Redesigning a minibinder against a PqqD-family chaperone

The target is a PqqD-family chaperone of lasso peptide biosynthesis from Bacillaceae, and the binder is a 93-residue minibinder.

Target sequence: MHSVHNLSVESMINRNLGFFASDMGGEKVLLSIDSGKYYNLGEIGGQIWDLIESKCSVNNLIETLTTEFAIEQDQCEVQVLEFLESLYKEGLIEIHEI
Starting binder sequence: ENINFKQLSRKEFFKKAKDWYLEEVEEDVKKSGDPIDIESFNRVKKLQDEVEENPKKIKKYEKEIDELLEILKELSEEAFLIMKIFMRYHANQ

In silico complex, binder last:
Amino acid sequence: MHSVHNLSVESMINRNLGFFASDMGGEKVLLSIDSGKYYNLGEIGGQIWDLIESKCSVNNLIETLTTEFAIEQDQCEVQVLEFLESLYKEGLIEIHEI
Amino acid sequence: ENINFKQLSRKEFFKKAKDWYLEEVEEDVKKSGDPIDIESFNRVKKLQDEVEENPKKIKKYEKEIDELLEILKELSEEAFLIMKIFMRYHANQ
């Protein structure tokens, strides 16, 4: 599924395979096995990476983050969508629309 | 509160992995009090500093670092395995 500019809070997402991940000092660091690229997702980005281990909706992800962290809904939505777009552009996740 | 995403260069990645490894094992080496563990840890630290300055040196020192990490393996097996995996992928790039 090629989804450009279609990411929304109602989208379903899942992780692509082929990445080795480790928590380094509370930050999630990824290695792409195929490309050899390295990524630092940070602390909250690492939590997101863990939460999307199974296919889930962006809405559910945002609800979990706002419940577990003191993040305002509007700020959380904007940052989560930007973060997920970045992951998608690097091929780390797939985005599904209904 | 910010959600960050950053692609790392090889140098940035190695520095992150090095700093993490040193933080994970330094306390255990001190508690061990074993001269061999202390010497091995200090040597690993020195070699990792050299590789941080020039990541291409990973291939030059990979075997020695692997041997030293084996000595320190009992102190933190998880840190040992993770560091070996990341260093080998880094060296093969």

Structures and binding effects alike are computational predictions here; nothing was measured. The binder met the target in two zones. Its N-terminal loop ran beside the target strand containing Tyr38, Tyr39 and Asn40, with backbone hydrogen bonds from binder Lys6 to Asn40 and from binder Leu8 to Tyr38. From that loop, binder Ile3 and Phe5 reached greasy target side chains, including Ile44, Ile48, Val80, Phe83 and Leu87. The second zone was formed by binder helices 1 and 4, which covered target strand residues such as Phe20, Ser22, Met24, Val29 and Leu31. There, binder Lys16 paired with target Glu27.

The Ile3→Leu + Tyr89→His mutant was predicted to be advantageous over the starting design, and it became the template. Leu3 kept the contacts of Ile3 with Ile44, Ile48, Gln79, Val80 and Phe83. On helix 4, Tyr89 had touched Leu31 and Ile33; His89 touched Leu31, Gly36 and Tyr38 and hydrogen-bonded to Tyr38. That new polar contact may have contributed, but the two mutations were not separated.

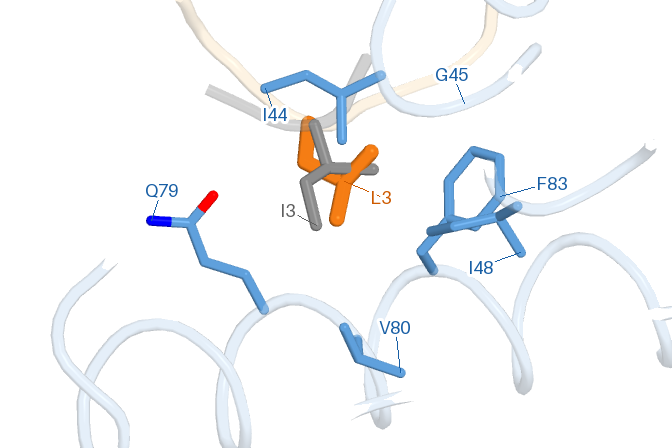
With the old side chain in gray, the new one in orange and the target in blue, Ile3→Leu is shown near Ile44, Ile48, Gln79, Val80 and Phe83. Dashes in these pictures mark polar contacts in a single prediction; the text counts only contacts that most of the models share.

The Ile82→Lys mutant came out ahead of the template in the prediction and replaced it. Ile82, on helix 4, had rested against target Phe20 and Ser22. Lys82 gave up Phe20 but hydrogen-bonded to Ser22. A likely reason is that a polar side chain suits the serine better than a greasy one does.

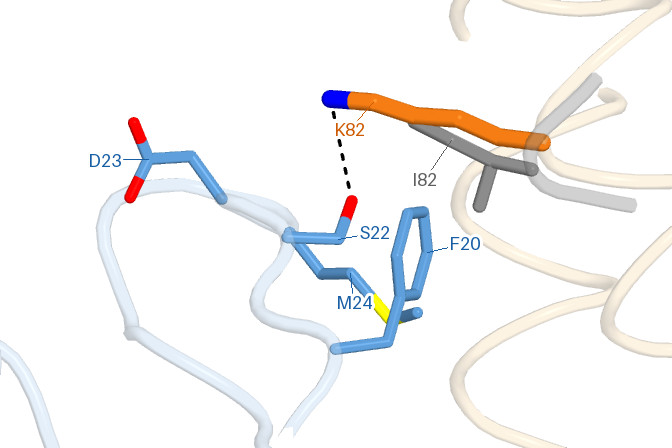
Ile82→Lys is shown beside target residues Phe20, Ser22, Asp23 and Met24.

The Lys16→Ile + Gln93→Trp mutant was predicted to be severely damaging, so the template stayed. Lys16, on helix 1, had contacted Met24, Glu27 and Val29 and formed a salt bridge with Glu27; Ile16 kept only Met24. Trp93 found no lasting partner at the end of the chain, and His89 lost its hydrogen bond to Tyr38. Loss of the charge pairing probably hurt, though the mutations came together.

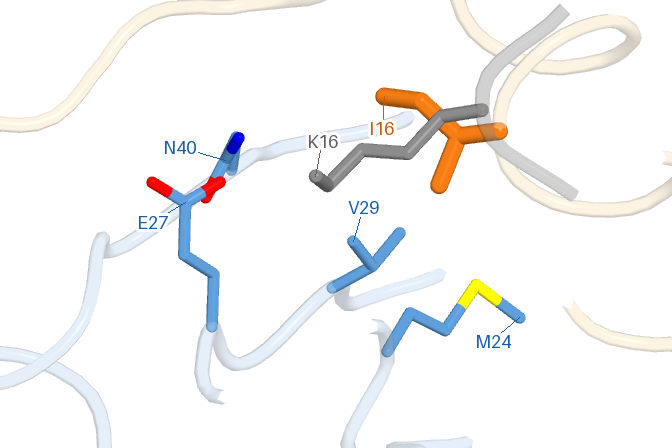
Lys16→Ile is shown with target residues Met24, Glu27, Val29 and Asn40.

The Leu3→Ile + Gln7→Glu + Phe13→Ile mutant came out behind the template in the prediction and was dropped. Ile3 lost Val80, Glu7 lost Tyr39 and sat near the like-charged Glu90, and Ile13 lost Val29 while keeping Tyr38. Phe86 gained neighbors, but the hydrogen bonds of Lys82 and His89 disappeared. Charge repulsion at position 7 is one plausible cost among several.

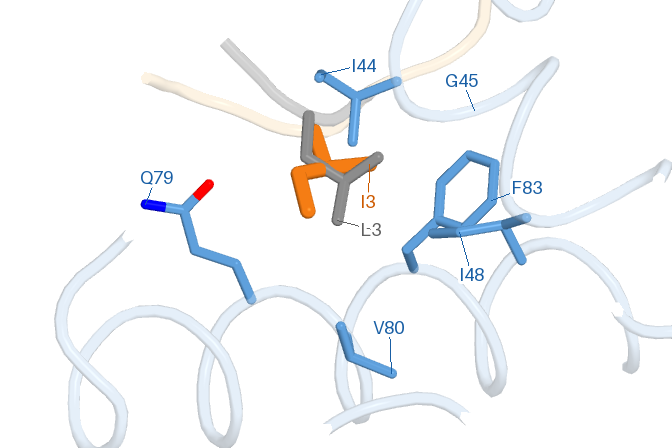
Leu3→Ile is shown against target residues Ile44, Gly45, Ile48, Gln79, Val80 and Phe83.

The Leu3→Arg + Phe5→Glu + Phe13→Ala + Lys16→Met mutant was expected to hurt binding badly, and the template was kept. The model could not place this binder reliably, so it has no new contacts to read. In the template, Leu3 and Phe5 filled greasy surroundings, Phe13 touched Val29 and Tyr38, and Lys16 paired with Glu27. Charged side chains in the greasy sites would be an unfavorable swap, but the blame cannot be divided.

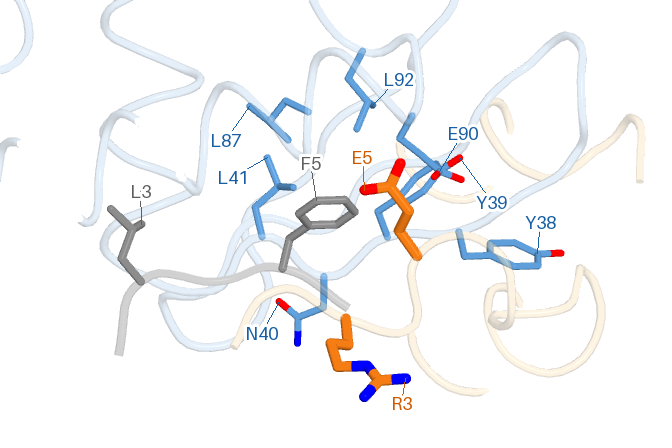
Phe5→Glu and Leu3→Arg, laid onto the earlier design's pose, are shown with target residues Tyr38, Tyr39, Asn40, Leu41, Leu87, Glu90 and Leu92.

The Gln7→Gly + Ile85→Phe mutant was predicted to be far worse than the template, which remained in place. Gln7, in the N-terminal loop, had lain against Lys37 and Tyr39; Gly7, with no side chain to offer, made only fleeting contact with Tyr38 and Tyr39. On helix 4, Phe85 kept Phe20 and added Leu31. The lost side chain at position 7 may matter, yet the contacts do not account for so large a drop.

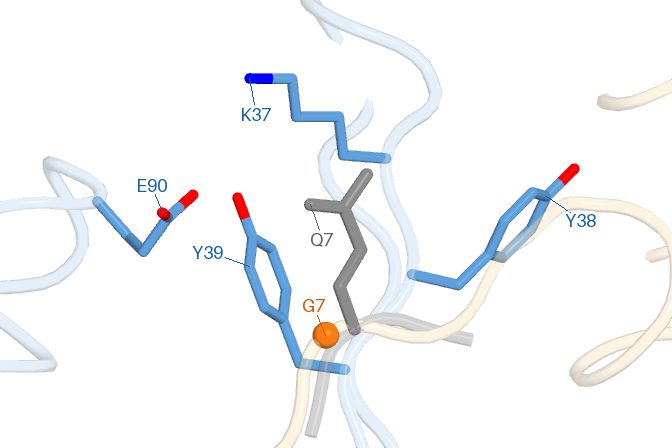
Gln7→Gly is shown near target residues Lys37, Tyr38, Tyr39 and Glu90.

The Phe13→Leu + Trp20→Tyr + Lys82→Asn + His89→Leu mutant was predicted to be strongly damaging, and the template carried on. No dependable pose came out of the model. The template had used Phe13 against Val29 and Tyr38, Trp20 against Met24, Lys82 to hydrogen-bond with Ser22, and His89 to do the same with Tyr38. With all four changed at once, the cause stays open.

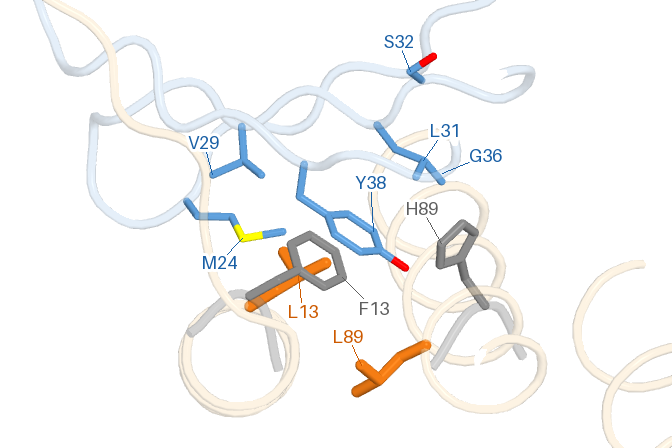
His89→Leu and Phe13→Leu are shown with target residues Met24, Val29, Leu31, Ser32, Gly36 and Tyr38.

The Asn4→Lys mutant was predicted to be neutral, and the template was left unchanged. Residue 4, in the N-terminal loop, made only marginal contact with Asn40, Leu41 and Phe83 before and after. With so little at stake there, a neutral result is unsurprising.

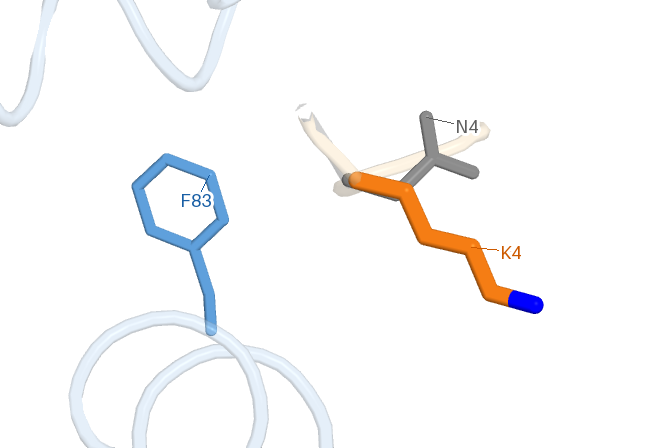
Asn4→Lys is shown beside target residue Phe83.

The Phe5→Lys + Lys6→Glu mutant was expected to hurt, and the template was retained. Lys5 still lay along Tyr39, Leu41, Ser86, Leu87 and Glu90 and gained a hydrogen bond to Ser86, but it lost Phe83. Glu6 preserved the backbone pairing with Asn40. A charged chain probably suits this greasy pocket less well than an aromatic ring, although Lys6→Glu could also have contributed.

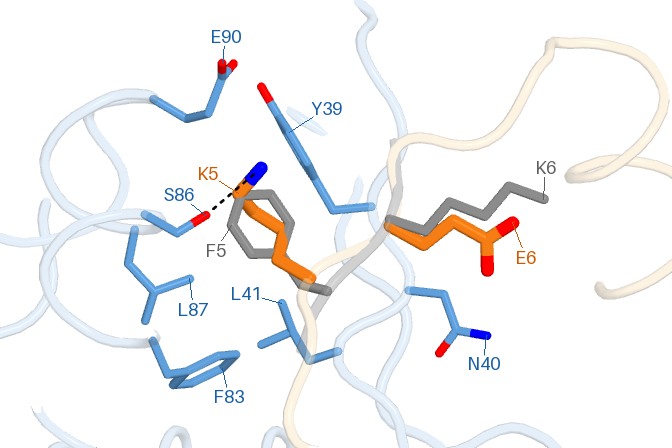
Phe5→Lys and Lys6→Glu are shown with target residues Tyr39, Asn40, Leu41, Phe83, Ser86, Leu87 and Glu90.

The Leu3→Lys + Phe13→Arg + Phe86→Tyr mutant came out far behind the template in the prediction and was not adopted. Its pose could not be trusted. Leu3 and Phe13 had both served greasy contacts, and Phe86, on helix 4, had covered Phe20 and Met24. Putting two positive charges into such surroundings is a plausible problem, though not an isolated one.

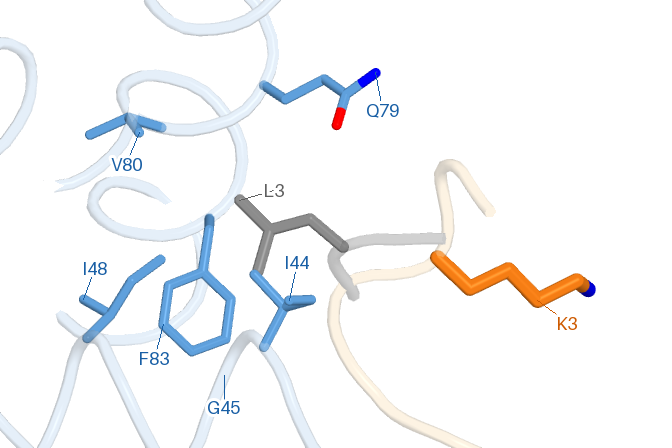
Leu3→Lys is shown near target residues Ile44, Gly45, Ile48, Gln79, Val80 and Phe83.

The Arg10→Gly + Ile85→Ala + Phe86→Tyr mutant was predicted to be highly damaging, so the template stood. Again the model settled on no reliable arrangement. Arg10 had only grazed Tyr38, whereas Ile85 had contacted Phe20, and Phe86 had contacted Phe20 and Met24. Reduced greasy bulk on helix 4 may have played a part.

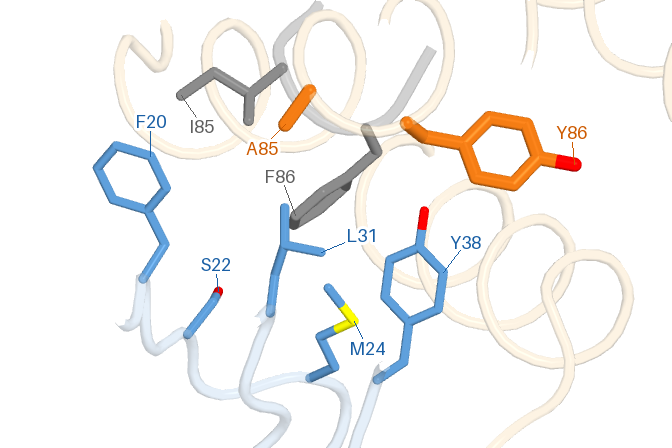
Phe86→Tyr and Ile85→Ala are shown with target residues Phe20, Ser22, Met24, Leu31 and Tyr38.

The Phe13→Ile mutant was predicted to be damaging, and the template was kept. This single mutation cost the Val29 contact at position 13, leaving Tyr38. Nearby, Phe86 moved off Phe20 and Met24 onto Tyr38, and Lys82 lost its hydrogen bond to Ser22. In this setting, the smaller side chain probably covered the strand less well.

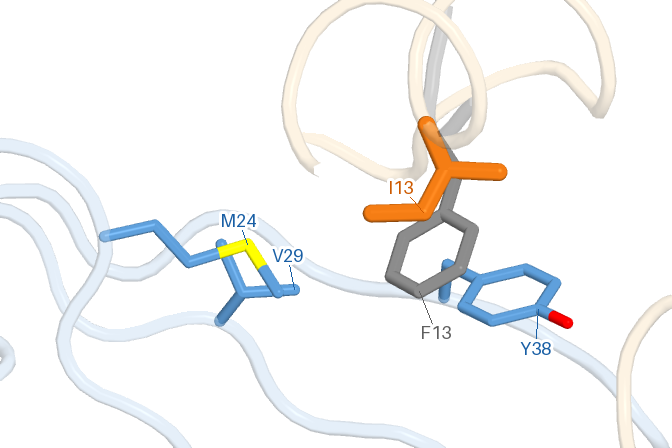
Phe13→Ile is shown with target residues Met24, Val29 and Tyr38.

The Glu1→Phe + Asn4→Lys + His90→Met mutant was predicted to be advantageous and became the template. Glu1 had made no lasting contact; Phe1 settled against Ile44, Leu65, Phe69, Ile71 and Gln79. On helix 4, Met90 gained Tyr38. Asn4→Lys had been neutral alone, so added greasy contact at positions 1 and 90 is the likelier source of the gain, with their shares unknown.

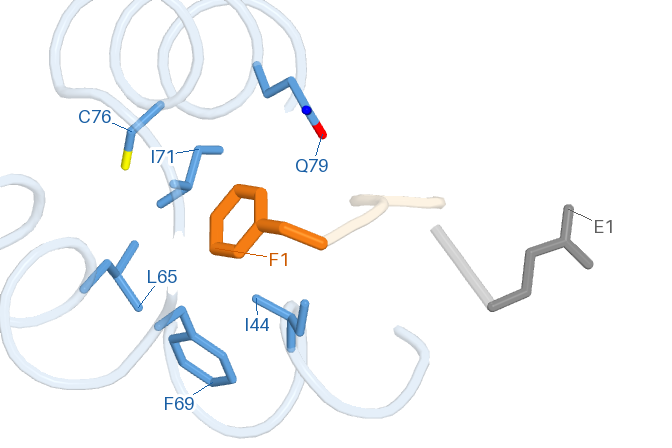
Glu1→Phe, with the old binder laid onto the new pose, is shown near target residues Ile44, Leu65, Phe69, Ile71, Cys76 and Gln79.

The Leu8→Phe mutant came out behind in the prediction, leaving the template as it was. Phe8 kept the backbone hydrogen bond with Tyr38 and gained Val29, but it lost Tyr39, and His89 lost Ile33. The larger ring probably fit less well beside the strand.

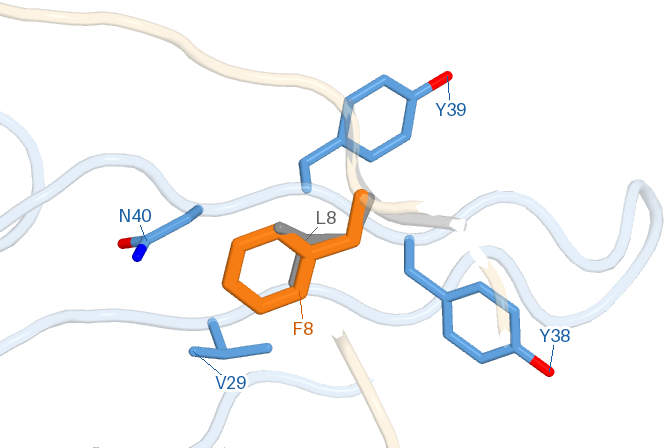
Leu8→Phe is shown with target residues Val29, Tyr38, Tyr39 and Asn40.

The Phe13→Ile + Phe80→Tyr + Lys82→Asp + His89→Leu mutant was expected to help and became the template. Here Ile13 contacted Val29, Leu31 and Tyr38. Asp82 kept the hydrogen bond to Ser22 and added Phe20, while Leu89 exchanged polar contacts for Phe20 and Leu31. Residue 80 touched nothing on the target. Arg10 and Gln93 both gained hydrogen bonds to Tyr38. Phe13→Ile had been damaging alone, so its effect seems to depend on its neighbors.

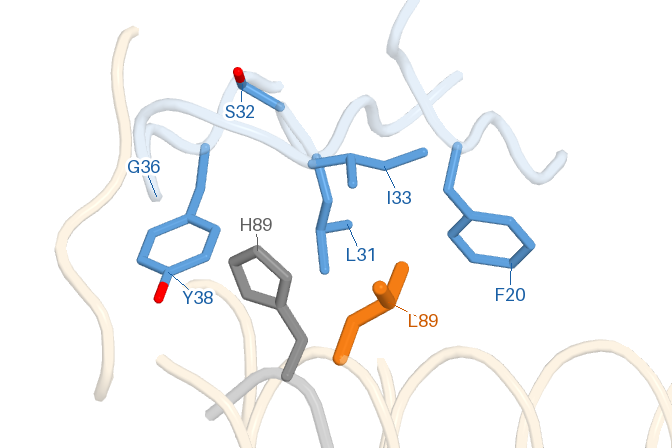
His89→Leu is shown with target residues Phe20, Leu31, Ser32, Ile33, Gly36 and Tyr38.

The Ala17→Leu mutant was predicted to be severely damaging, and the template was retained. Leu17, on helix 1, still touched Met24, as Ala17 had. Around it, however, Lys16 lost its hydrogen bond to the Met24 backbone, and Asp82 and Leu89 both lost Phe20. The added bulk probably disturbed a close fit.

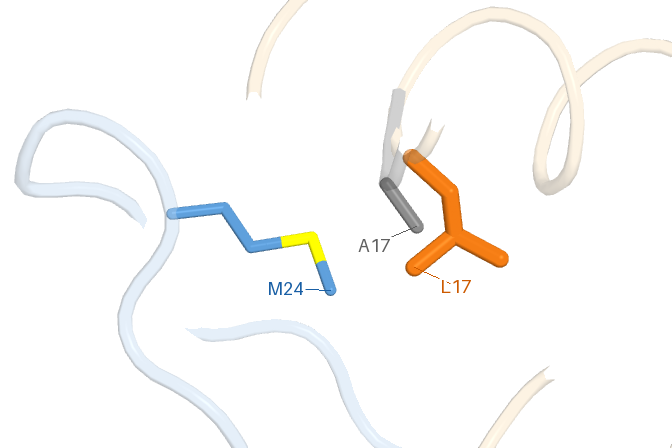
Ala17→Leu is shown against target residue Met24.

The Leu3→Ala mutant was predicted to be tolerated, with no clear change, so the template stayed. Ala3 kept Ile44, Phe83 and the backbone hydrogen bond to Gln79 but gave up Ile48 and Val80. Phe1 gained a backbone hydrogen bond to Gln79, which may have offset some of the loss.

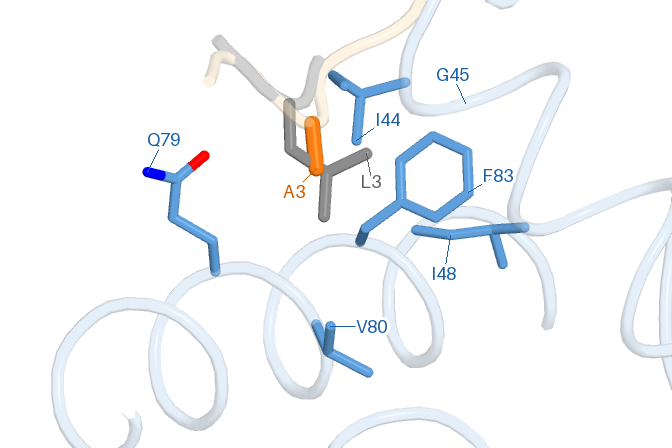
Leu3→Ala is shown with target residues Ile44, Gly45, Ile48, Gln79, Val80 and Phe83.

The Asn2→Gln + Phe5→Gln + Leu8→Phe + Ile13→Val mutant was predicted to be far worse than the template and was set aside. The model offered no believable pose. Phe5 had been surrounded by Tyr39, Leu41, Phe83 and Leu87, where a polar glutamine is a poor match. Leu8→Phe had already been damaging alone, in an earlier template, but the combination hides each share.

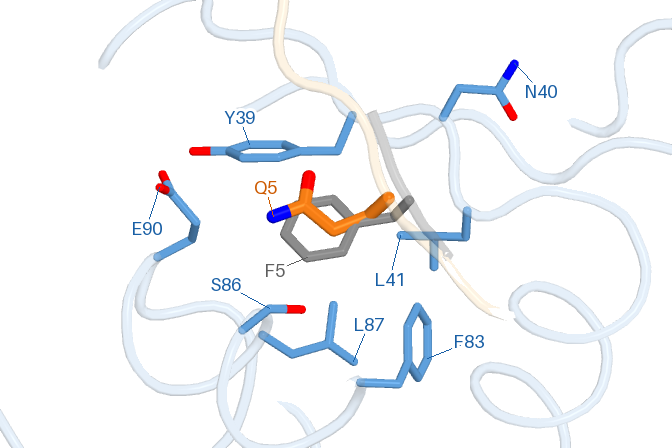
Phe5→Gln is shown near target residues Tyr39, Asn40, Leu41, Phe83, Ser86, Leu87 and Glu90.

The Lys6→Arg mutant was predicted to be about equal to the template, which was not replaced. Arg6 kept the backbone pairing with Asn40, and its positive charge was unchanged. Leu3 lost its backbone hydrogen bond to Gln79, without a clear predicted penalty.

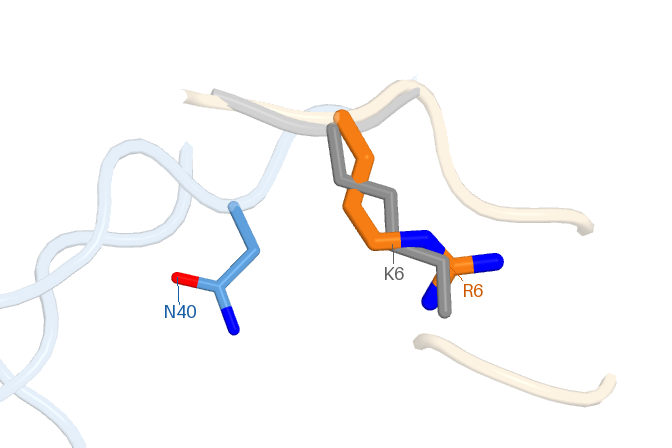
Lys6→Arg is shown beside target residue Asn40.

The best design overall was therefore the Phe13→Ile + Phe80→Tyr + Lys82→Asp + His89→Leu mutant, with the mutations it inherited. It was predicted to be far better than the starting design, and its modelled interface was confident.

Final binder sequence: FNLKFKQLSRKEIFKKAKDWYLEEVEEDVKKSGDPIDIESFNRVKKLQDEVEENPKKIKKYEKEIDELLEILKELSEEAYLDMKIFMRLMANQ

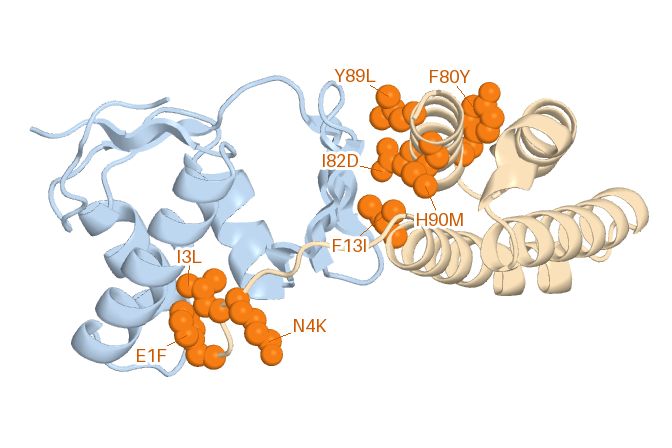
The whole final complex is shown with the target in pale blue, the binder in pale orange and the side chains that differ from the start as orange spheres.

For this target, the predictions favored a binder whose N-terminal loop pairs with the strand at Tyr38 and Asn40 while greasy side chains fill the neighboring surface. Phe5 looked central: every replacement tried there was charged or polar and fared worse, though always alongside other mutations. Position 3 accepted leucine or alanine, while its charged versions appeared only in failed combinations. Leucine was preferred over phenylalanine at position 8. At position 6 the backbone did the visible work, and arginine served as well as lysine. Phenylalanine at position 1 and methionine at position 90 were promising but never separated.

On helix 1, the predictions favored lysine at position 16, facing Glu27, and alanine at position 17, where leucine alone was very costly. Position 13 wanted a greasy side chain whose best shape depended on its surroundings: isoleucine hurt alone but belonged to a successful combination. On helix 4, a polar partner for Ser22 at position 82 looked useful; lysine helped alone, and aspartate worked in combination. Leucine at position 89 appeared in both a failed and a successful combination, so it too depended on context. What the predictions advise against is placing charge in the greasy loop sites, giving up the partner of Glu27, or adding bulk where helix 1 lies close to Met24.